Interviewer: The target is Telomeric repeat-binding factor 2 from Solibacillus, possibly a single domain: MKKRWMLLLILILVLAACGKEEEETLLETDGTSTVYESEESLTHSMEGVTLKLDYTVNKVSAEPGELILEIKGTIENEYSQIVYYTPDFTIQTLEQDEIEQLSSSVENEQIMVNPQMETTFNVTYLIPQHIYDENKSLNMRVPAAFKEPESESSGDALGDFANWEIPIK

The starting minibinder is: MKKKRGAKMSKKERREIKKFLKELFEENGLEFKSSMQEKIFLVEFRRIWKDNPDLSIEELKELFKEENADVLERLKERKKQ

Co-folded model of the target and the binder:
Amino acid sequence: MKKRWMLLLILILVLAACGKEEEETLLETDGTSTVYESEESLTHSMEGVTLKLDYTVNKVSAEPGELILEIKGTIENEYSQIVYYTPDFTIQTLEQDEIEQLSSSVENEQIMVNPQMETTFNVTYLIPQHIYDENKSLNMRVPAAFKEPESESSGDALGDFANWEIPIK
Amino acid sequence: MKKKRGAKMSKKERREIKKFLKELFEENGLEFKSSMQEKIFLVEFRRIWKDNPDLSIEELKELFKEENADVLERLKERKKQ
């Protein structure tokens, strides 16, 4: 275990050594590389609400290697009241092997968007190396926005789930 | 029989670990240089979490500190320069 961290640290230092600025920059996250970037935004249109998503797949140099799926979203509210959005996506292989959310920019688990405004967010998922190796795409299901906070009732939903097959290579 | 630790961290656990990593950096006079640096440390914590299903979150925090002591010391040394 310690050898893997020392190797990661050494690799980061080597990658950043020549021509880099400060030493703190050398210890930054340049040990990752983007291996795929979404070609166009994924758009989910609901009743007066629009969700747009873009994503990157990033390889982490740690061993065993894992990849980070970073999803950036914008939720635009043209509905008549405050809407609520929980960016908790189901991302899985065709065999329904679900990948895990690593982090979210949404501290309270739910976004509140005032009428005529928009909000951005960032959620990240962890792609195990074997899933990345075996799959050219993943299935991503995203929830609808809701008219009430913390609601799961279909009567409060402003639309249906959206589903995409998203390329990761 | 294995301890019941699911295939993924709960939302509460992810929030707690994110807070722990931020506090650990602050206690060492550091801050993340990028959001990706934070994510790399989250990946490392998750690996330790998954590899040690019998340890509590508090025990995992201590193990993480031990496993990453050299990294943190090197970050502190670089900042002092």

How does it sit?

Designer: Every structure and binding effect here is computed, not measured. Binder helix 2 lays M36, K39, I40, L42 and V43 across target strands bearing T32, I68, L102 and T124, while its R46 forms salt bridges with target E66 and E100. Helix 1 pairs positive charges with target D88 and E109, and helix 3 rests on target L27.

Interviewer: Are D70->E and K79->V likely to strengthen binding?

Designer: Neither original residue, both in helix 3, steadily touches the target. The pair is predicted to be about neutral, so the starting design stays. E70 reaches target L9, but contacts elsewhere with target T29 and L27 disappear.

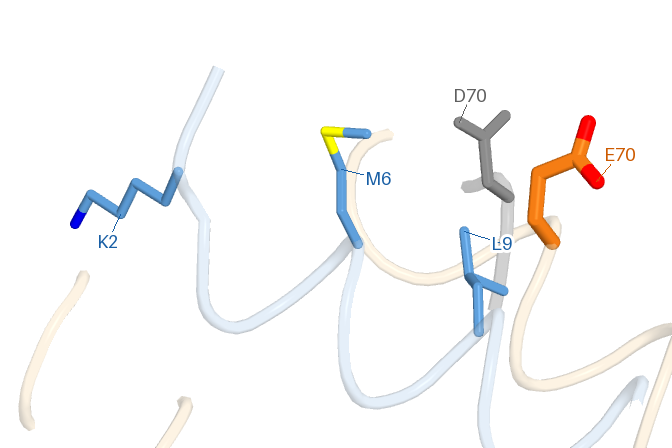
D70->E near target K2, M6 and L9, with the old side chain gray, the new one orange and target residues blue. Throughout, dashed lines are the polar contacts of just the one model drawn; the text goes by what most predictions agree on, which may be fewer bonds.

Interviewer: With I17->T and I40->L, would the binder hold more firmly?

Designer: I17 in helix 1 has no steady partner; I40 touches target T32. Yes, the predicted hold is firmer, making this the best design so far. The binder shifts, and L40 meets target L26, T32 and V60. Leucine may fit that largely nonpolar patch better, though T17 could contribute indirectly.

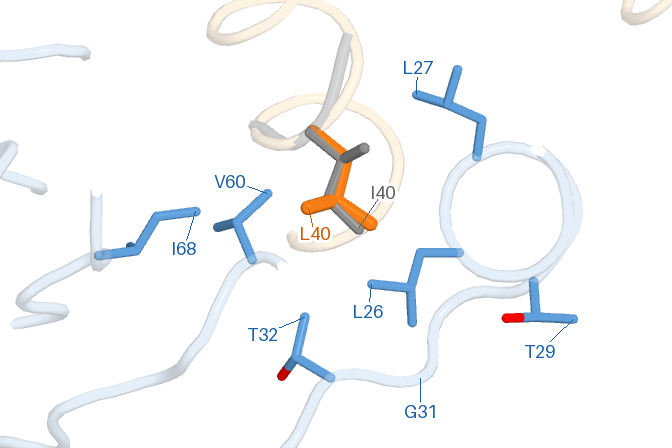
I40->L near target L26, T32 and V60, with the old binder overlaid on the new pose.

Interviewer: Is the variant with Q37->N, K39->V and R46->H predicted to bind more strongly?

Designer: Q37 hydrogen-bonds to target L27's backbone, K39 pairs with target E70, and R46 with target E66 and E100. No, predicted binding is far weaker. No reliable arrangement emerges, perhaps because two positive charges facing acidic residues are gone.

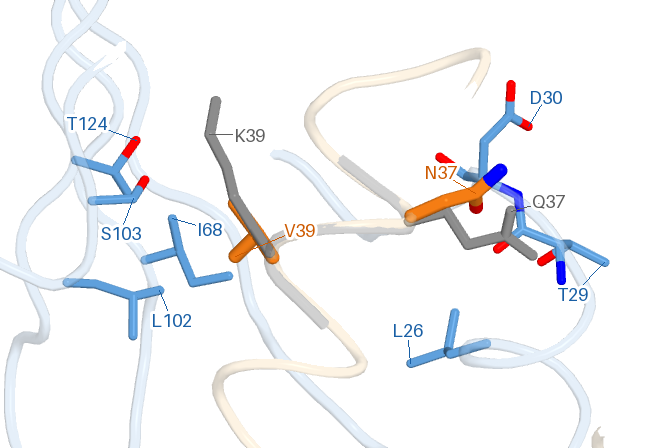
K39->V and Q37->N, overlaid on the earlier pose, near target T29, L102 and T124.

Interviewer: Do V43->Q and R46->H weaken or strengthen the association?

Designer: V43 touches target L102, and R46 has those salt bridges. They greatly weaken the modelled association, leaving the binder's placement uncertain. A polar group against leucine and the loss of arginine could each be costly.

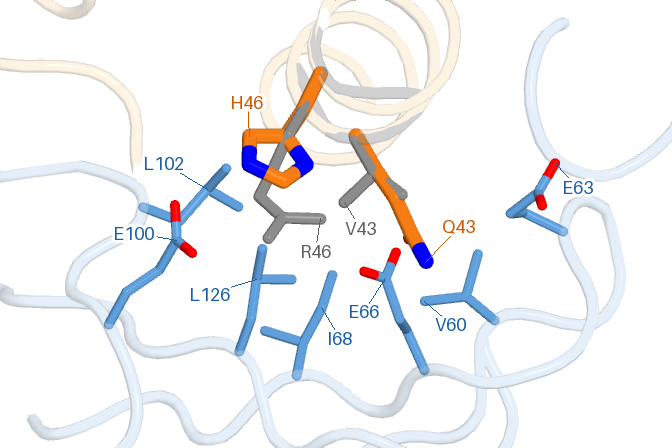
V43->Q and R46->H, overlaid on the earlier pose, near target E66, E100 and L102.

Interviewer: Your call on L40->Y with R47->Y: keep, cut or indifferent?

Designer: L40 nestles among target L26, T32 and V60; R47, further along helix 2, lacks a steady partner. Cut; predicted binding worsens sharply. Tyrosine may be too bulky at 40, but there is no trustworthy pose to show it.

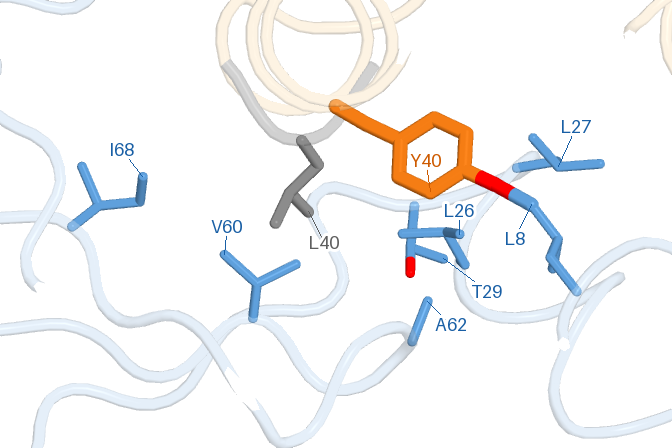
L40->Y near target L26, V60 and I68.

Interviewer: Are R14->S and V71->N likely to help?

Designer: R14 in helix 1 leans on target Q101 and L102; V71 in helix 3 grazes target L27 and E28. No, binding is expected to be much weaker. The binder finds no convincing position, possibly for want of arginine's long reach.

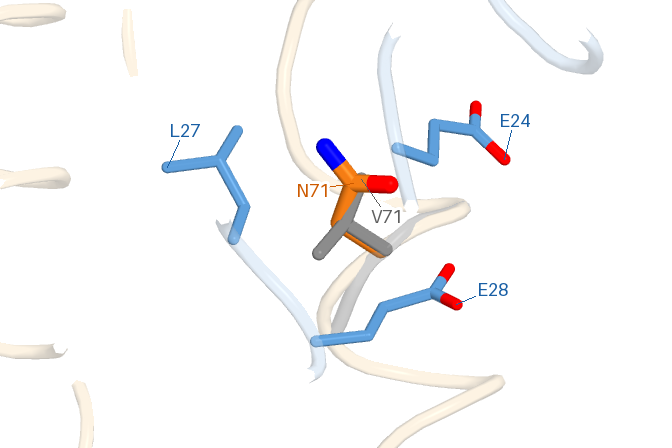
V71->N, overlaid on the earlier pose, near target E24, L27 and E28.

Interviewer: Would L40->E and R78->W give a firmer hold?

Designer: L40 occupies its nonpolar patch, and R78 in helix 3 pairs with target E28. No, the computed hold is looser. The binder moves, with E40 hydrogen-bonding to target S61 and A62, and W78 meeting target V14 and L15. These apparently cannot replace the original packing and salt bridge.

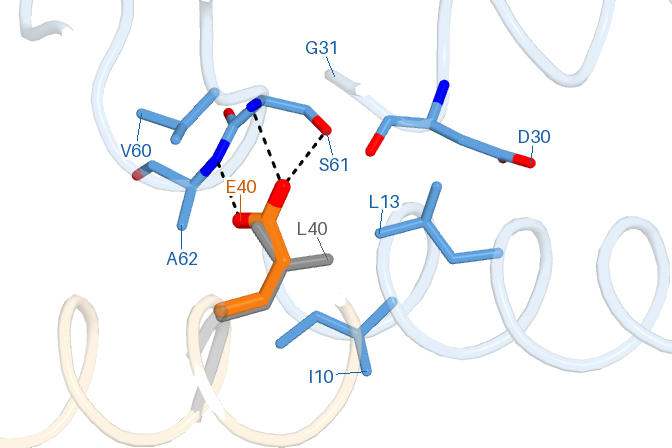
L40->E near target V60, S61 and A62, with the old binder overlaid on the new pose.

Interviewer: Does the variant with K8->I and L75->K bind more strongly?

Designer: K8, in the opening loop, touches target E100; L75 in helix 3 touches target E28. No, it is predicted to bind more weakly. Its placement is too uncertain for contacts to explain why.

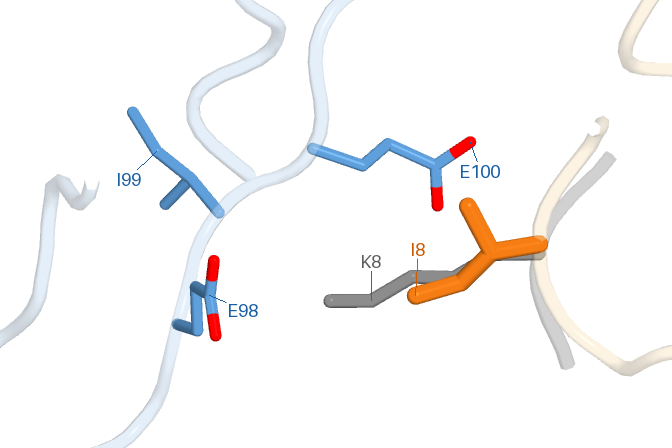
K8->I near target E98, I99 and E100.

Interviewer: Do K39->A and L42->M weaken or strengthen the association?

Designer: K39 pairs with target E70 and lies against target L102 and T124; L42 also touches that leucine. They greatly strengthen the predicted association, giving the best design so far. In a shifted pose, A39 meets target I68, L102 and T124, while M42 keeps the leucine contact. A small side chain may let the helix settle closer, outweighing the lost salt bridge, though methionine could share the credit.

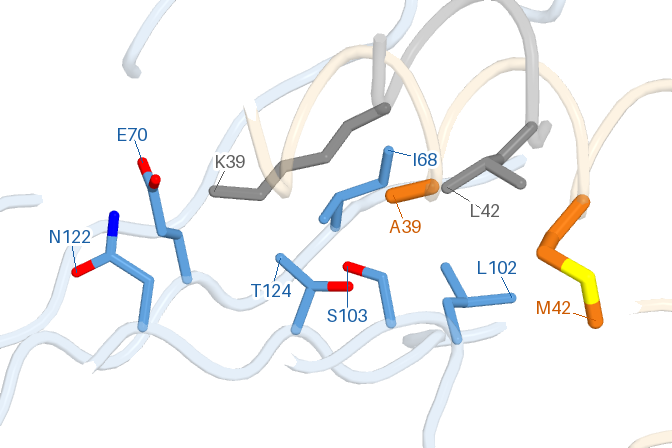
K39->A and L42->M near target I68, L102 and T124.

Interviewer: Keep, cut or indifferent on M36->H with V71->Q?

Designer: M36 spans target T32, I68 and E70; V71 touches target E23, L26 and L27. Cut; modelled binding is far worse. H36 hydrogen-bonds to target E70 but loses target I68, and Q71 retains only target L27. Reduced nonpolar packing is a plausible cause.

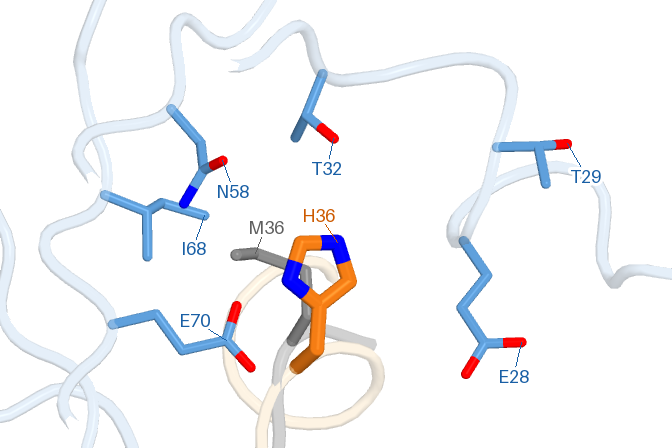
M36->H near target T32, I68 and E70.

Interviewer: Are F41->M and R74->G likely to strengthen binding?

Designer: F41 in helix 2 touches target L26; R74 in helix 3 forms salt bridges with target E23 and E24. No, they are predicted to weaken it. The pose shifts and neither replacement keeps a steady contact, which probably loosens the grip on the target's helix.

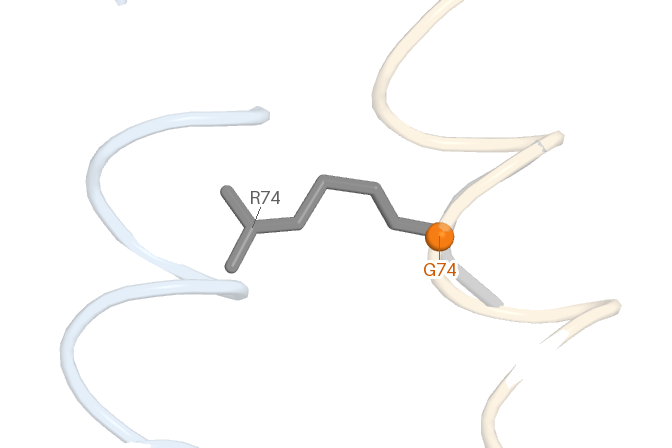
R74->G, with the old binder overlaid on the new pose and no target residue near enough to draw.

Interviewer: Would the binder hold more firmly with A39->L and L75->H?

Designer: A39 sits against target I68, L102 and T124, and L75 against target L27. No, much less firmly, by prediction. The binder shifts, L39 loses target I68, and H75 hydrogen-bonds to target L27's backbone. Bulk at 39 may displace helix 2, although histidine could also hurt.

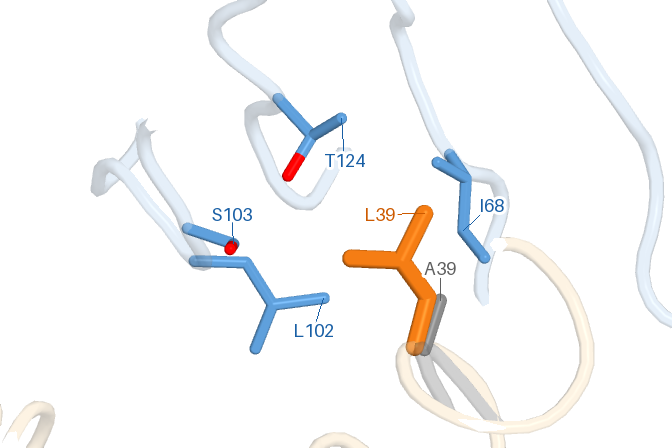
A39->L near target I68, L102 and T124, with the old binder overlaid on the new pose.

Interviewer: Is the variant with S35->D, V43->L and S56->D predicted to bind more strongly?

Designer: S35 in helix 2 hydrogen-bonds to target S103 and S105, V43 touches target I68 and L102, and loop residue S56 has no steady partner. Yes, predicted binding is stronger, and this becomes the best design so far. D35 hydrogen-bonds to target N122, L43 spans target L102 and L126, and D56 stays unengaged. The new bond or leucine's longer reach could explain it.

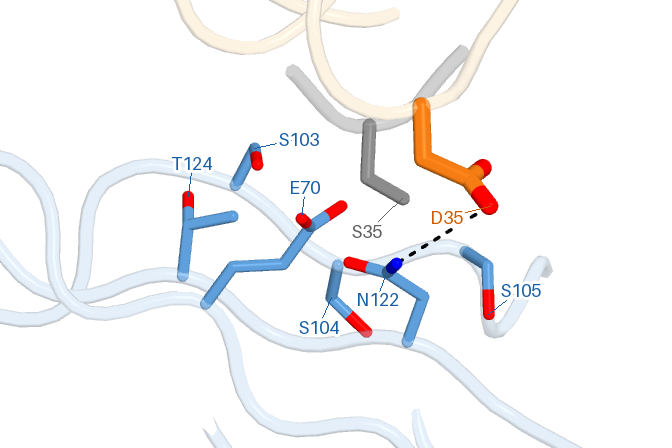
S35->D near target S103, S105 and N122.

Interviewer: Do R15->K, L43->V and I48->V weaken or strengthen the association?

Designer: R15 in helix 1 lies against target E109, L43 covers the two target leucines, and I48 in helix 2 has no steady contact. They weaken it greatly in the model. K15 keeps the salt bridge without the packing, V43 trades target L126 for I68, and V48 gains nothing. That hints leucine matters at 43, without isolating it.

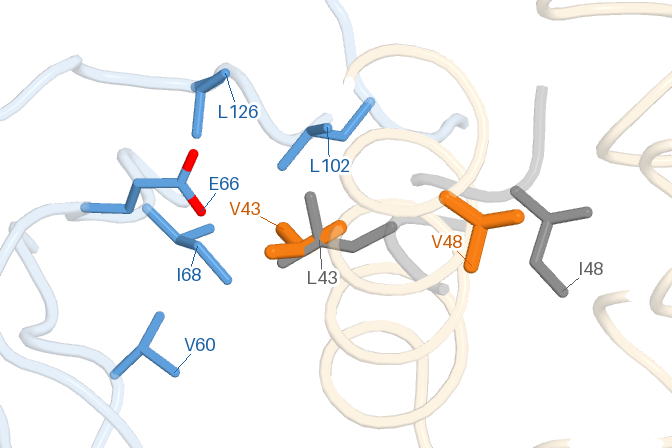
L43->V and I48->V near target I68, L102 and L126.

Interviewer: What is your call on K8->R, M9->L and M42->K?

Designer: K8 hydrogen-bonds to target E98's backbone, M9 makes a backbone hydrogen bond with target E100, and M42 touches target L102. Cut; predicted binding worsens. R8 gains a salt bridge to target E98, but L9 loses the backbone bond, and K42 puts a charge beside target L102. Either could outweigh the gain.

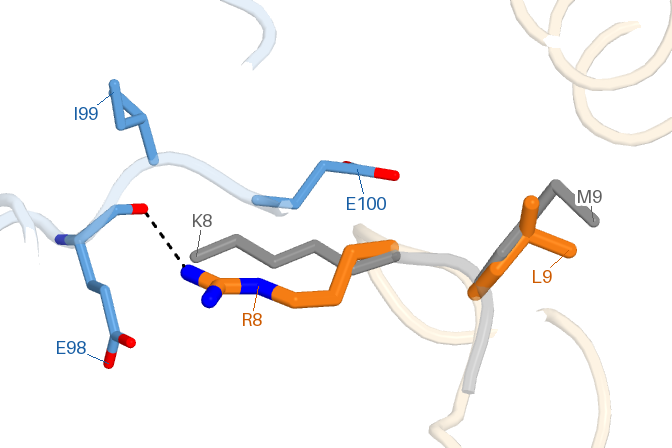
K8->R and M9->L near target E98, I99 and E100.

Interviewer: Are K8->F, R47->Y and L55->K likely to improve binding?

Designer: K8 contacts target E98 and E100, R47 now pairs with target E22 and E66, and loop residue L55 has no steady partner. No, the prediction is roughly neutral, so none carries forward. The pose shifts, F8 lies along target E98 to E100, and Y47 hydrogen-bonds to target E66. New contacts may offset the lost salt bridges.

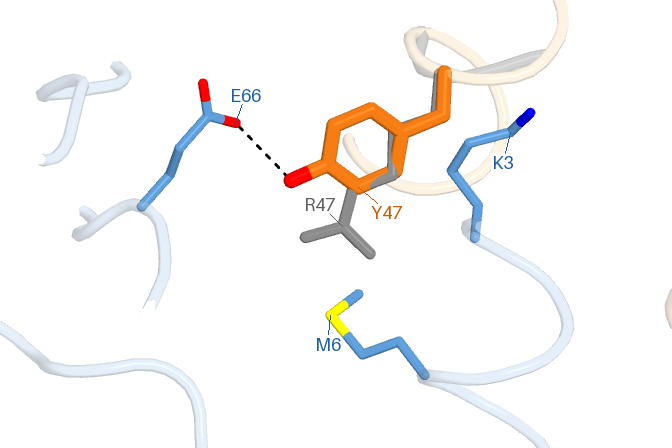
R47->Y near target K3, M6 and E66, with the old binder overlaid on the new pose.

Interviewer: Would M9->R and A39->V tighten the hold?

Designer: M9 has its backbone bond to target E100, and A39 touches target T124. No, the modelled hold loosens. R9 only brushes that glutamate, while V39 meets target I68, L102 and T124 in a shifted pose. The missing bond or extra bulk may be responsible.

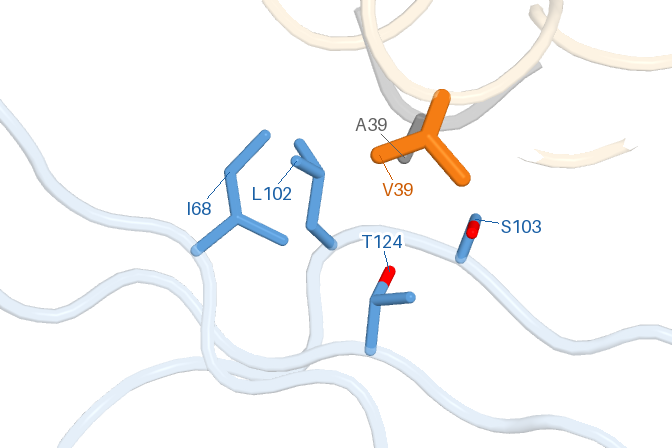
A39->V near target I68, L102 and T124.

Interviewer: Is a variant with just K8->F and R47->Y predicted to bind more strongly?

Designer: Again, K8 contacts target E98 and E100, and R47 pairs with target E22 and E66. No, predicted binding is comparable, so neither is kept. F8 covers target E98 to E100, perhaps compensating for Y47, which only skims target E66. Omitting L55->K seems to matter little.

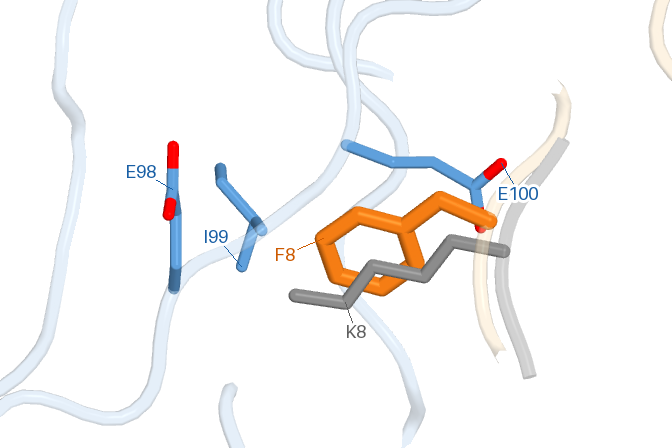
K8->F near target E98, I99 and E100.

Interviewer: Which design is best overall?

Designer: The one carrying I17->T, S35->D, K39->A, I40->L, L42->M, V43->L and S56->D. Its interface is confidently modelled, and it is predicted to bind far better than the start: MKKKRGAKMSKKERRETKKFLKELFEENGLEFKSDMQEALFMLEFRRIWKDNPDLDIEELKELFKEENADVLERLKERKKQ

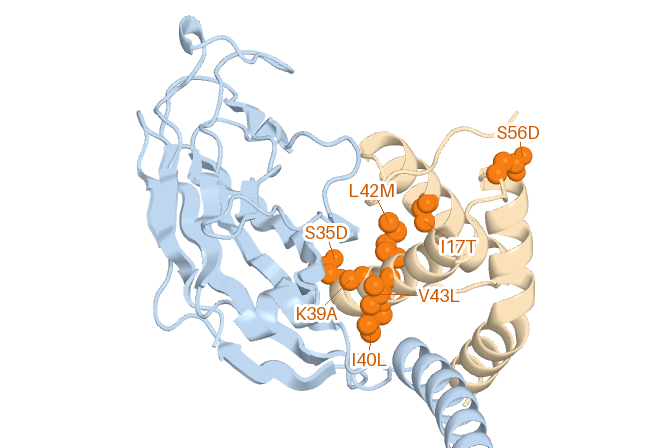
The final complex, with the target pale blue, the binder pale orange and side chains that differ from the start as orange spheres.

Interviewer: What does this target want from a binder?

Designer: The mutations come in groups, so individual preferences are inferences. The predictions favor a nonpolar face on helix 2: small alanine at 39, methionines at 36 and 42, and leucines at 40 and 43, together covering target T32, V60, I68, L102, T124 and L126. Binder F41, V71 and L75 add packing against target L26 and L27.

Around that core, they favor binder D35 bonding to target N122, M9's backbone bond to target E100, and positive side chains facing acids, such as binder R46 at target E100, R15 at target E109 and R78 at target E28. Aromatics at binder positions 8 and 47 appear tolerated together. The predictions argue against bulk at 39, charged or polar replacements in the nonpolar face, and giving up arginine at 46.